# A minibinder against a RelE/ParE family toxin

The starting design was a 66-residue minibinder that laid two helices and their connecting loop against a type II toxin-antitoxin system RelE/ParE family toxin from Parabacteroides johnsonii.

Target: MVEVNSIRWKDGALDDLTTIAQWYSNDDRPQVAEKIVAEILHSIDLLMTNPCMGRVDILLSDDTMRYRSFVAHPYYKIIYYTDDTNHVVHIMAIWDCRRDIASMKDLLSR

Starting binder: QEERERWNAEGARRLLRLLLRAFRRQNPDDDDDLDDQLRRLASRFASRNGLSEEVAEVALSEVLAQ

Modelled complex:
């Protein structure tokens, strides 16, 4: 419901996207890499008008940080945080859904 | 081996271009410092990915020209 003024990317999330692009490009499918990256980016665009579309992730969240996530592509979910004071969405990570949750917590602790 | 090197500069430039275009869409208020924000994003990306400034500037210039 609340309008979002901007979406900002943490360095870790940029690294995650690069790793995904490298994975498909190193498999000699650069057109697939570009398509998947574009799909992820357009899914993130949806947060501009629907910042609470991702469910609060109880396993990732604690008293100090409330992380949300949603599936942006069959194998990838977006981990993000909403800054309601500044109307900013912070993209924290792009996670391969096939990896375990303990590894995801390590990535978020920067 | 050649495929890996093909990713280095060219792949990184293509990804940066996609990121810069997405950032523009994701920051739709056309305030006076959007071009500076795009430049800072390009610099962050280049620093983190070992991309030369010349290659990053090509991607940035392509997006700013549109």
């Amino acid at each position: 419901m609340v309008e979002v003024n901007s979406i900002r990317w943490k360095d870790g999330a940029l690294d995650d996207l690069t790793t995904i692009a490298q994975w498909y490009s190193n498999d000699d499918r650069p057109q697939v890499a570009e398509k998947i990256v574009a799909e992820i980016l357009h899914s993130i665009d949806l947060l501009m008008t629907n910042p609470c579309m991702g469910r609060v992730d109880i396993l990732l969240s604690d008293d100090t940080m409330r992380y949300r996530s949603f599936v942006a592509h069959p194998y990838y979910k977006i981990i993000y945080y909403t800054d309601d004071t500044n109307h900013v969405v912070h993209i924290m990570a792009i996670w391969d859904c096939r990896r375990d949750i303990a590894s995801m917590k390590d990535l978020l602790s920067r | 081996q050649e495929e890996r090197e093909r990713w280095n500069a060219e792949g990184a430039r293509r990804l940066l271009r996609l990121l810069l275009r997405a950032f523009r869409r994701q920051n739709p208020d056309d305030d006076d410092d959007l071009d500076d924000q795009l430049r800072r994003l390009a610099s962050r990306f280049a620093s983190r990915n070992g991309l030369s400034e010349e290659v990053a500037e090509v991607a940035l210039s392509e997006v700013l020209a549109q």

The binder's first helix packed against the target's helices, its Gln26 and loop met a target strand, and arginines on its second helix paired with target aspartates. All structures and binding effects here were computed, and only experiments could confirm them. Each variant carried swaps in the binder and was compared with the best design so far.

## The loop and its flanking helices

The first variant changed asparagine 27 to threonine and arginine 44 to alanine. Asn27 had touched target Ser6 and hydrogen-bonded to Arg8, while Arg44 had bonded to the target's Trp9 backbone and Asp11. The predicted grip loosened. Thr27 only grazed target Met48 and Ala44 made no lasting contact, so either loss could have been responsible.

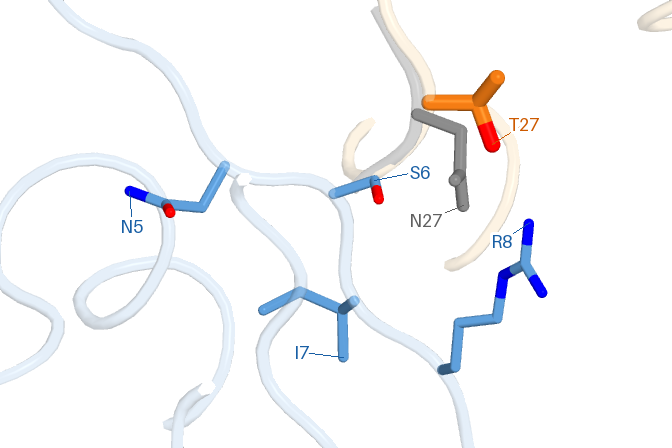
Asparagine 27 to threonine near target Ser6 and Arg8, with the old side chain gray, the new one orange and target residues blue. Only one of the repeated predictions is pictured each time, with dashes for its possible hydrogen bonds; the text goes by what most predictions agree on, which may be fewer bonds.

Next came leucine 41 to glutamine, where the second helix had rested on target Leu14. The binder was predicted to be about as sticky as before. Gln41 hardly reached Leu14, but binder Phe23 now packed there, perhaps compensating.

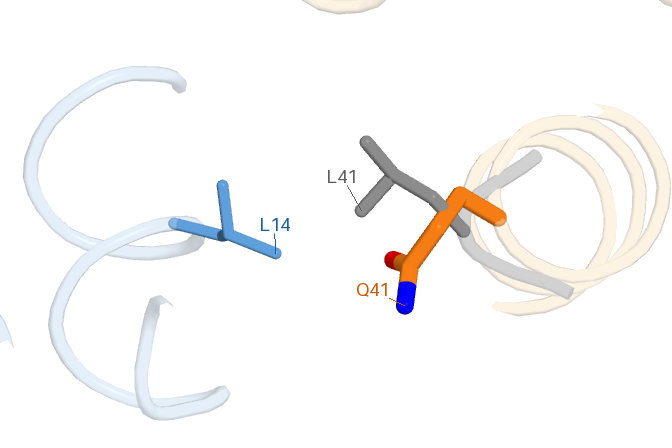
Leucine 41 to glutamine beside target Leu14.

Leucine 19 to alanine was paired with glutamine 26 to arginine. Leu19 had packed on target Leu14 and Leu17; Gln26 had bonded backbone to backbone with target Ile7 and hydrogen-bonded to Trp9 and Asp45. The modelled complex weakened greatly, and no reliable pose emerged. Lost hydrophobic bulk, an oversized arginine or both may have been the cause.

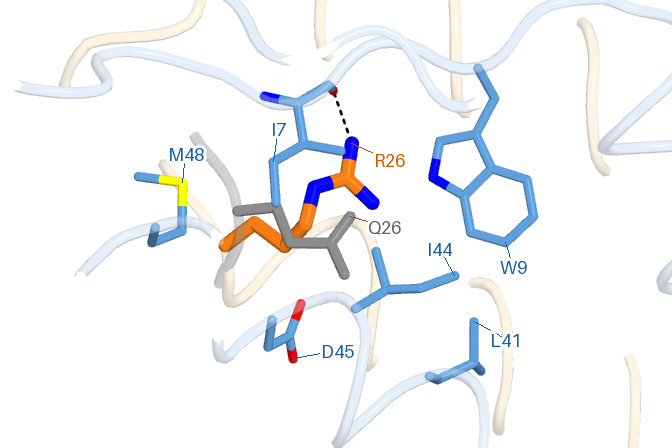
Glutamine 26 to arginine among target Ile7, Trp9 and Asp45.

Glutamine 26 to glutamate altered the same hydrogen-bonding residue, alongside phenylalanine 45 to asparagine, whose old ring had brushed target Thr18. This variant was expected to bind much less strongly. Glu26 kept the Ile7 and Trp9 bonds but put negative charge beside target Asp45, a plausible penalty. Asn45 still brushed Thr18, and its share was unclear.

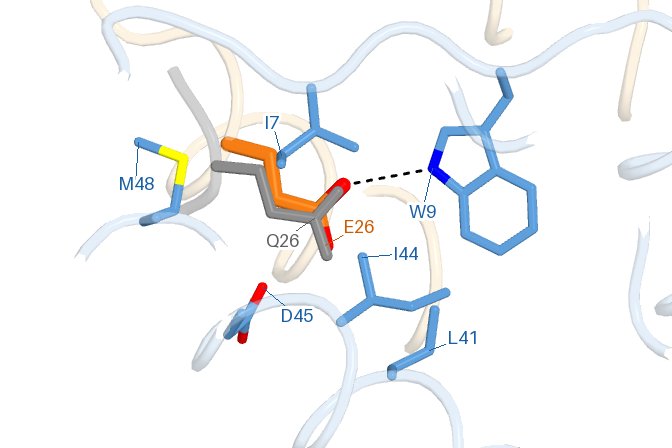
Glutamine 26 to glutamate near target Ile7, Trp9 and Asp45.

## The first helix and the charged patches

Arginine 14 to glutamate came with phenylalanine 23 to alanine. The old residues had lightly touched the target, Arg14 at Glu34 and Phe23 at Ile7 and Arg8. Worse binding was the prediction. Glu14 sat against the like-charged Glu34 and Ala23 lost contact, so repulsion and lost bulk were both candidates.

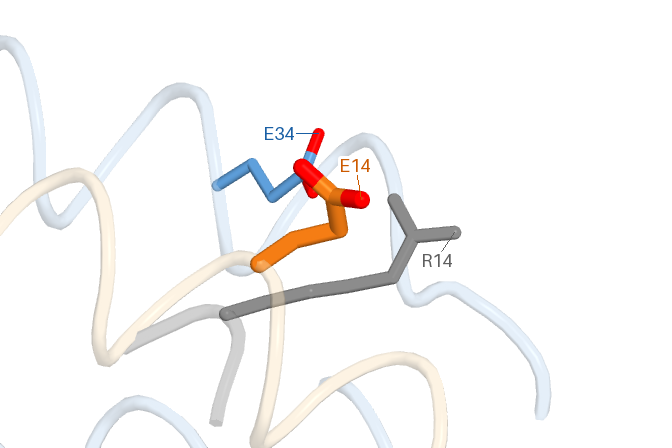
Arginine 14 to glutamate beside target Glu34.

Tryptophan 7 to arginine replaced a ring that had lain on target Gln22 and Ser25. The computed grip neither tightened nor loosened appreciably. Arg7 formed a salt bridge with target Asp28, apparently a fair trade for the packing.

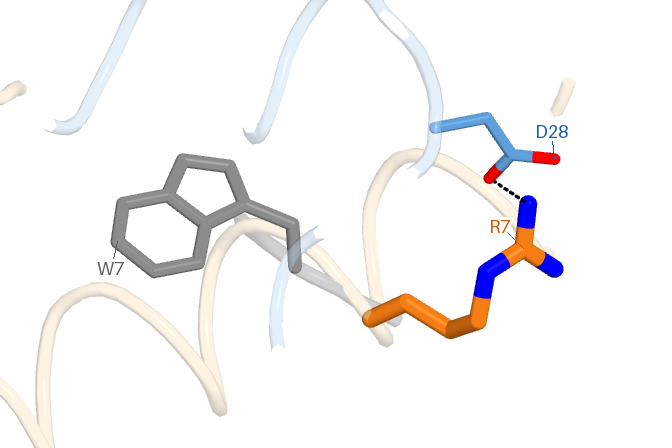
Tryptophan 7 to arginine with target Asp28.

Glutamine 26 to glutamate returned, now with arginine 48 to lysine. Gln26 had bonded to target Ile7, Trp9 and Asp45, and Arg48 had bridged target Asp11 and Asp15. The pair made the binder less sticky in the model. Glu26 again faced Asp45, and Lys48 held only Asp15, perhaps because lysine's single amine spans two carboxylates less readily than arginine's broad tip.

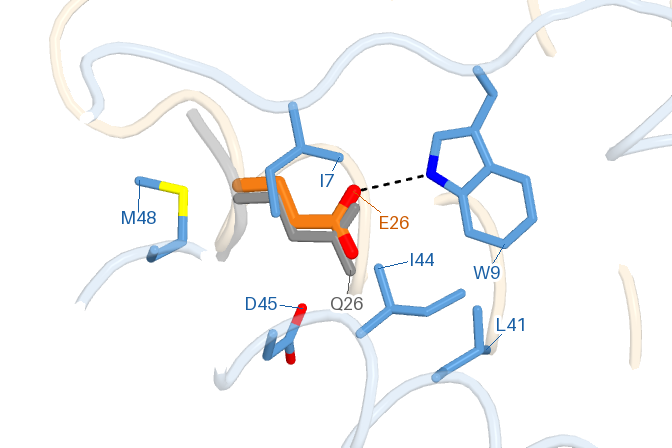
Glutamine 26 to glutamate near target Trp9 and Asp45.

Arginine 25 to leucine altered the first helix's salt-bridge partner for target Asp45. Owing to this single swap, the predicted complex weakened sharply. Leu25 found no stable partner, and binder Gln26 lost its hydrogen bonds to target Ile7 and Asp45. The arginine seemed to hold its neighbor in place as well.

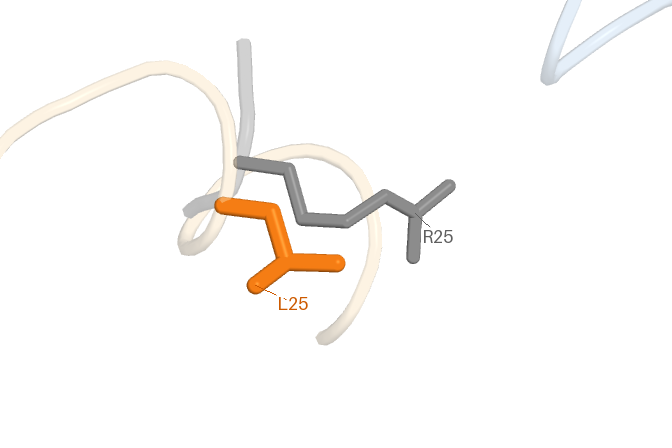
Arginine 25 to leucine, with no target residue close enough to show.

Glutamate 3 to asparagine changed an early first-helix position that had made no consistent target contact. The variant was expected to bind about as strongly. Asn3 merely skimmed target Asn26, as suited a peripheral position.

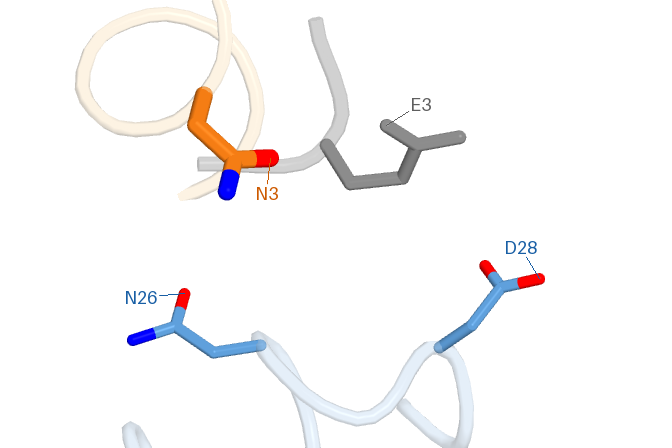
Glutamate 3 to asparagine near target Asn26 and Asp28.

Leucine 19 to isoleucine was combined with arginine 25 to lysine, at the binder's contacts with target Leu14 and Leu17 and with Asp45, respectively. The forecast was poorer binding. Ile19 kept only Leu17, and Lys25 did not maintain the bridge. Both swaps preserved chemical class, which suggested that shape or reach mattered too.

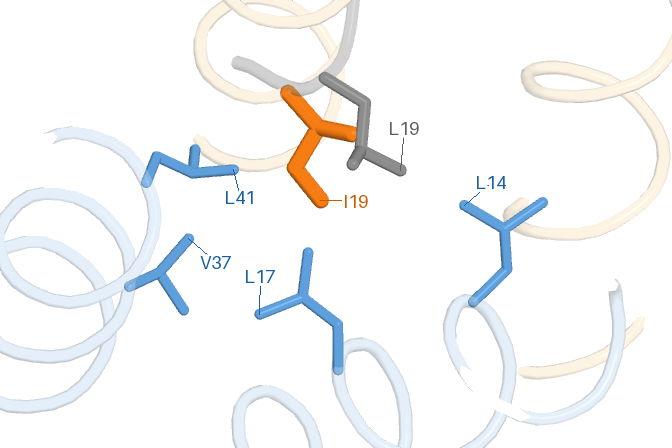
Leucine 19 to isoleucine among target Leu14, Leu17, Val37 and Leu41.

## Against the target's helices

Asparagine 49 to threonine replaced a second-helix residue that had hydrogen-bonded to target Thr18. The predicted grip tightened, and this became the best design so far, the base for the following variants. Thr49 only grazed Thr18, while binder Arg14 settled against target Glu34. These contacts did not clearly explain the gain.

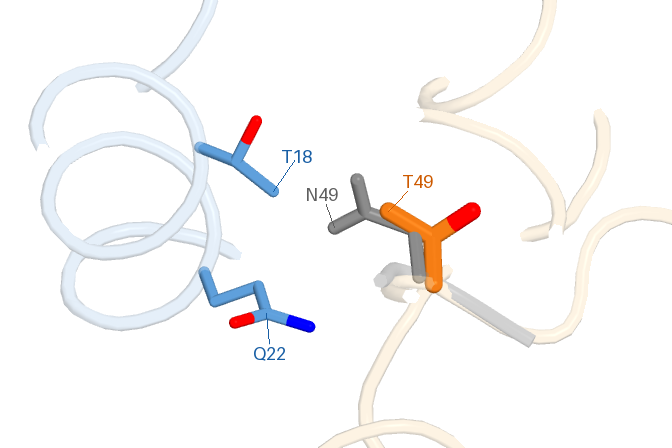
Asparagine 49 to threonine near target Thr18 and Gln22.

Leucine 15 to phenylalanine enlarged a first-helix residue that had packed on target Val37. The binder came out less sticky in the prediction. Phe15 reached target Leu17 and Ala21 as well, but binder Arg14 and Leu18 left target Glu34. The ring may have gained its contacts by displacing its neighbors.

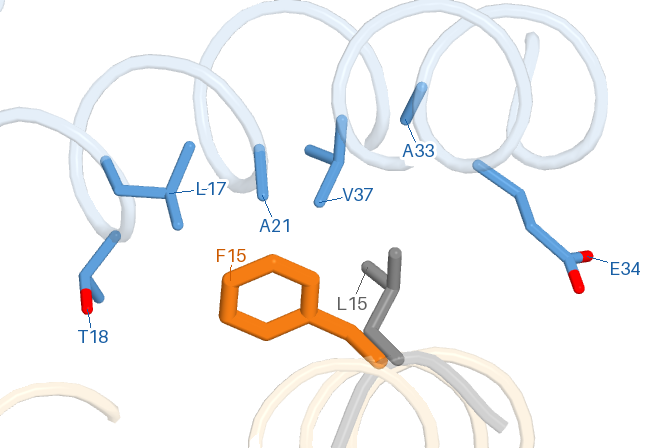
Leucine 15 to phenylalanine among target Leu17, Ala21 and Val37.

Alanine 22 to glutamate changed a small residue lying against target Leu41. The computed complex weakened severely. Glu22 still touched Leu41 but approached target Asp45, while binder Leu19 lost Leu41 and Pro28 lost target Met48. A longer, acidic side chain probably fitted poorly between a hydrophobic surface and another acid.

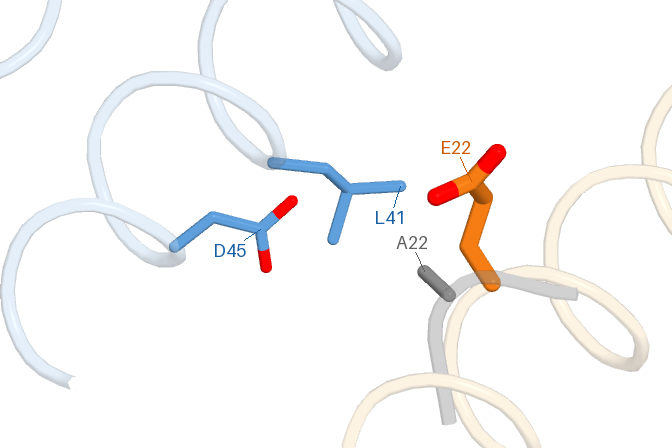
Alanine 22 to glutamate beside target Leu41 and Asp45.

Phenylalanine 45 to methionine revisited the light contact with target Thr18. This variant was predicted to bind less strongly. Met45 actually packed on Thr18, so the contacts offered no explanation; the ring may have helped support the binder's own fold.

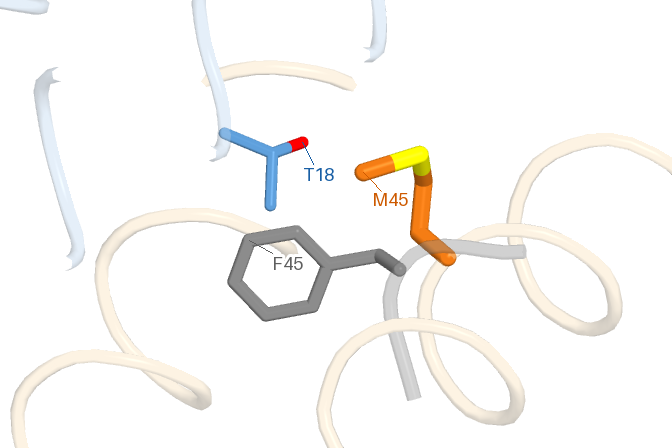
Phenylalanine 45 to methionine beside target Thr18.

## Around the rim and across the core

Tryptophan 7 to arginine was tried again, with glutamine 37 to arginine. Trp7 had been resting on target Ala21 and Gln22, and Gln37 had skimmed target Arg8. Better binding looked likely in the model, and both swaps joined Thr49 in the best design so far. Arg7 bridged to target Asp28, and Arg37 packed on Arg8 despite their like charges. Binder Arg44, Phe45 and Thr49 also gained packing, suggesting a better-seated second helix. Arg7 alone had been neutral on the earlier background and Arg37 was never tested alone, so neither could be credited separately.

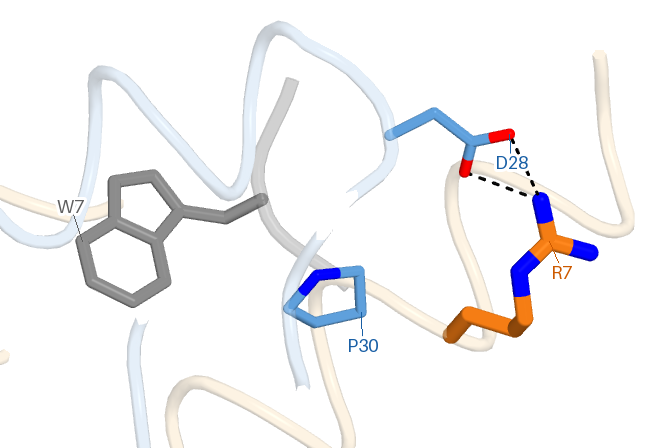
Tryptophan 7 to arginine near target Asp28 and Pro30.

Leucine 15 to phenylalanine then accompanied asparagine 27 to serine. Leu15 had packed on target Glu34 and Val37, and Asn27 had hydrogen-bonded to target Arg8 and the Ile7 backbone. The modelled grip slackened. Phe15 again spread across more target surface while binder Arg14 lost Glu34, and the shorter Ser27 held nothing steadily. Either swap could have contributed.

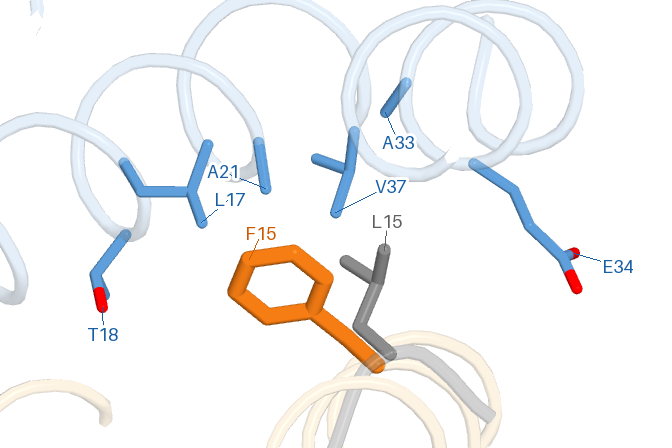
Leucine 15 to phenylalanine near target Leu17, Thr18, Ala21 and Val37.

Leucine 41 to glutamine was repeated on this background, where the leucine still touched target Leu14. The binder was predicted to be less sticky. Gln41 made no lasting contact and the pose shifted: binder Arg4 replaced Arg7 at target Asp28, and Leu19 and Ala22 left target Leu41. Tolerance for this swap seemed to depend on the rest of the design.

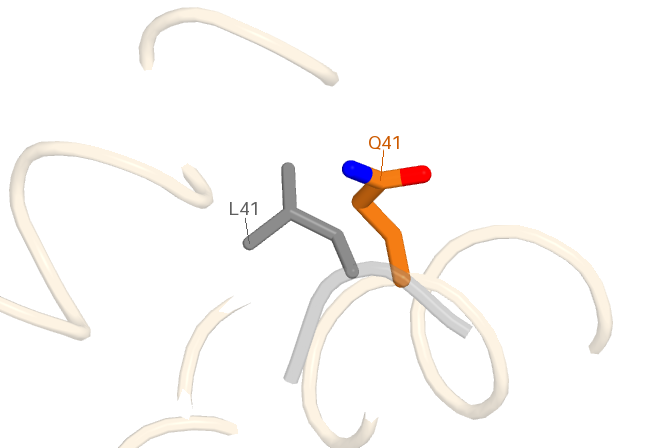
Leucine 41 to glutamine, with no target residue near enough to show.

## What this target wants from a binder

The best design overall carried tryptophan 7 to arginine, glutamine 37 to arginine and asparagine 49 to threonine. Its interface was modelled confidently, and it was predicted to bind better than the start.

Final binder: QEERERRNAEGARRLLRLLLRAFRRQNPDDDDDLDDRLRRLASRFASRTGLSEEVAEVALSEVLAQ

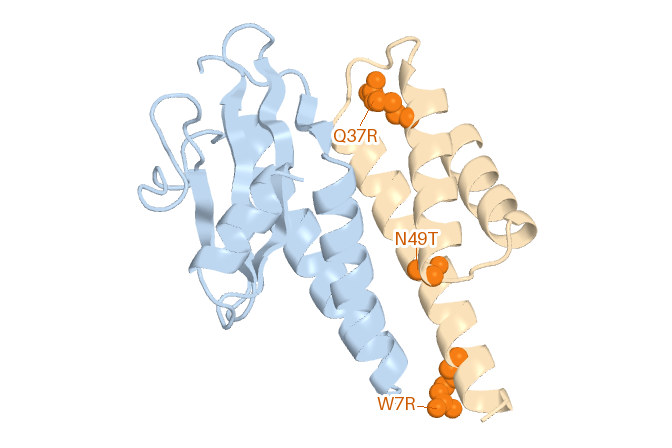
The final complex, with the target pale blue, the binder pale orange and the changed side chains as orange spheres.

The predictions favored a closely fitted hydrophobic core: binder leucines at 15, 19 and 41 and a small Ala22, facing target Leu14, Leu17, Val37 and Leu41, with Phe45 near target Thr18. They also favored binder Arg25 against target Asp45, supporting a neutral Gln26 at the target's Ile7 and Trp9. On evidence from paired swaps, binder Asn27 seemed worth keeping at the strand, as did Arg14, Arg44 and Arg48 opposite target Glu34, Asp11 and Asp15.

Predicted gains came at the rim, from Thr49 and from Arg7 with Arg37. The changes to avoid were acids near target Asp45, removal of binder Arg25 and a bulky ring at 15, and even lysine for arginine appeared only in variants predicted to bind worse.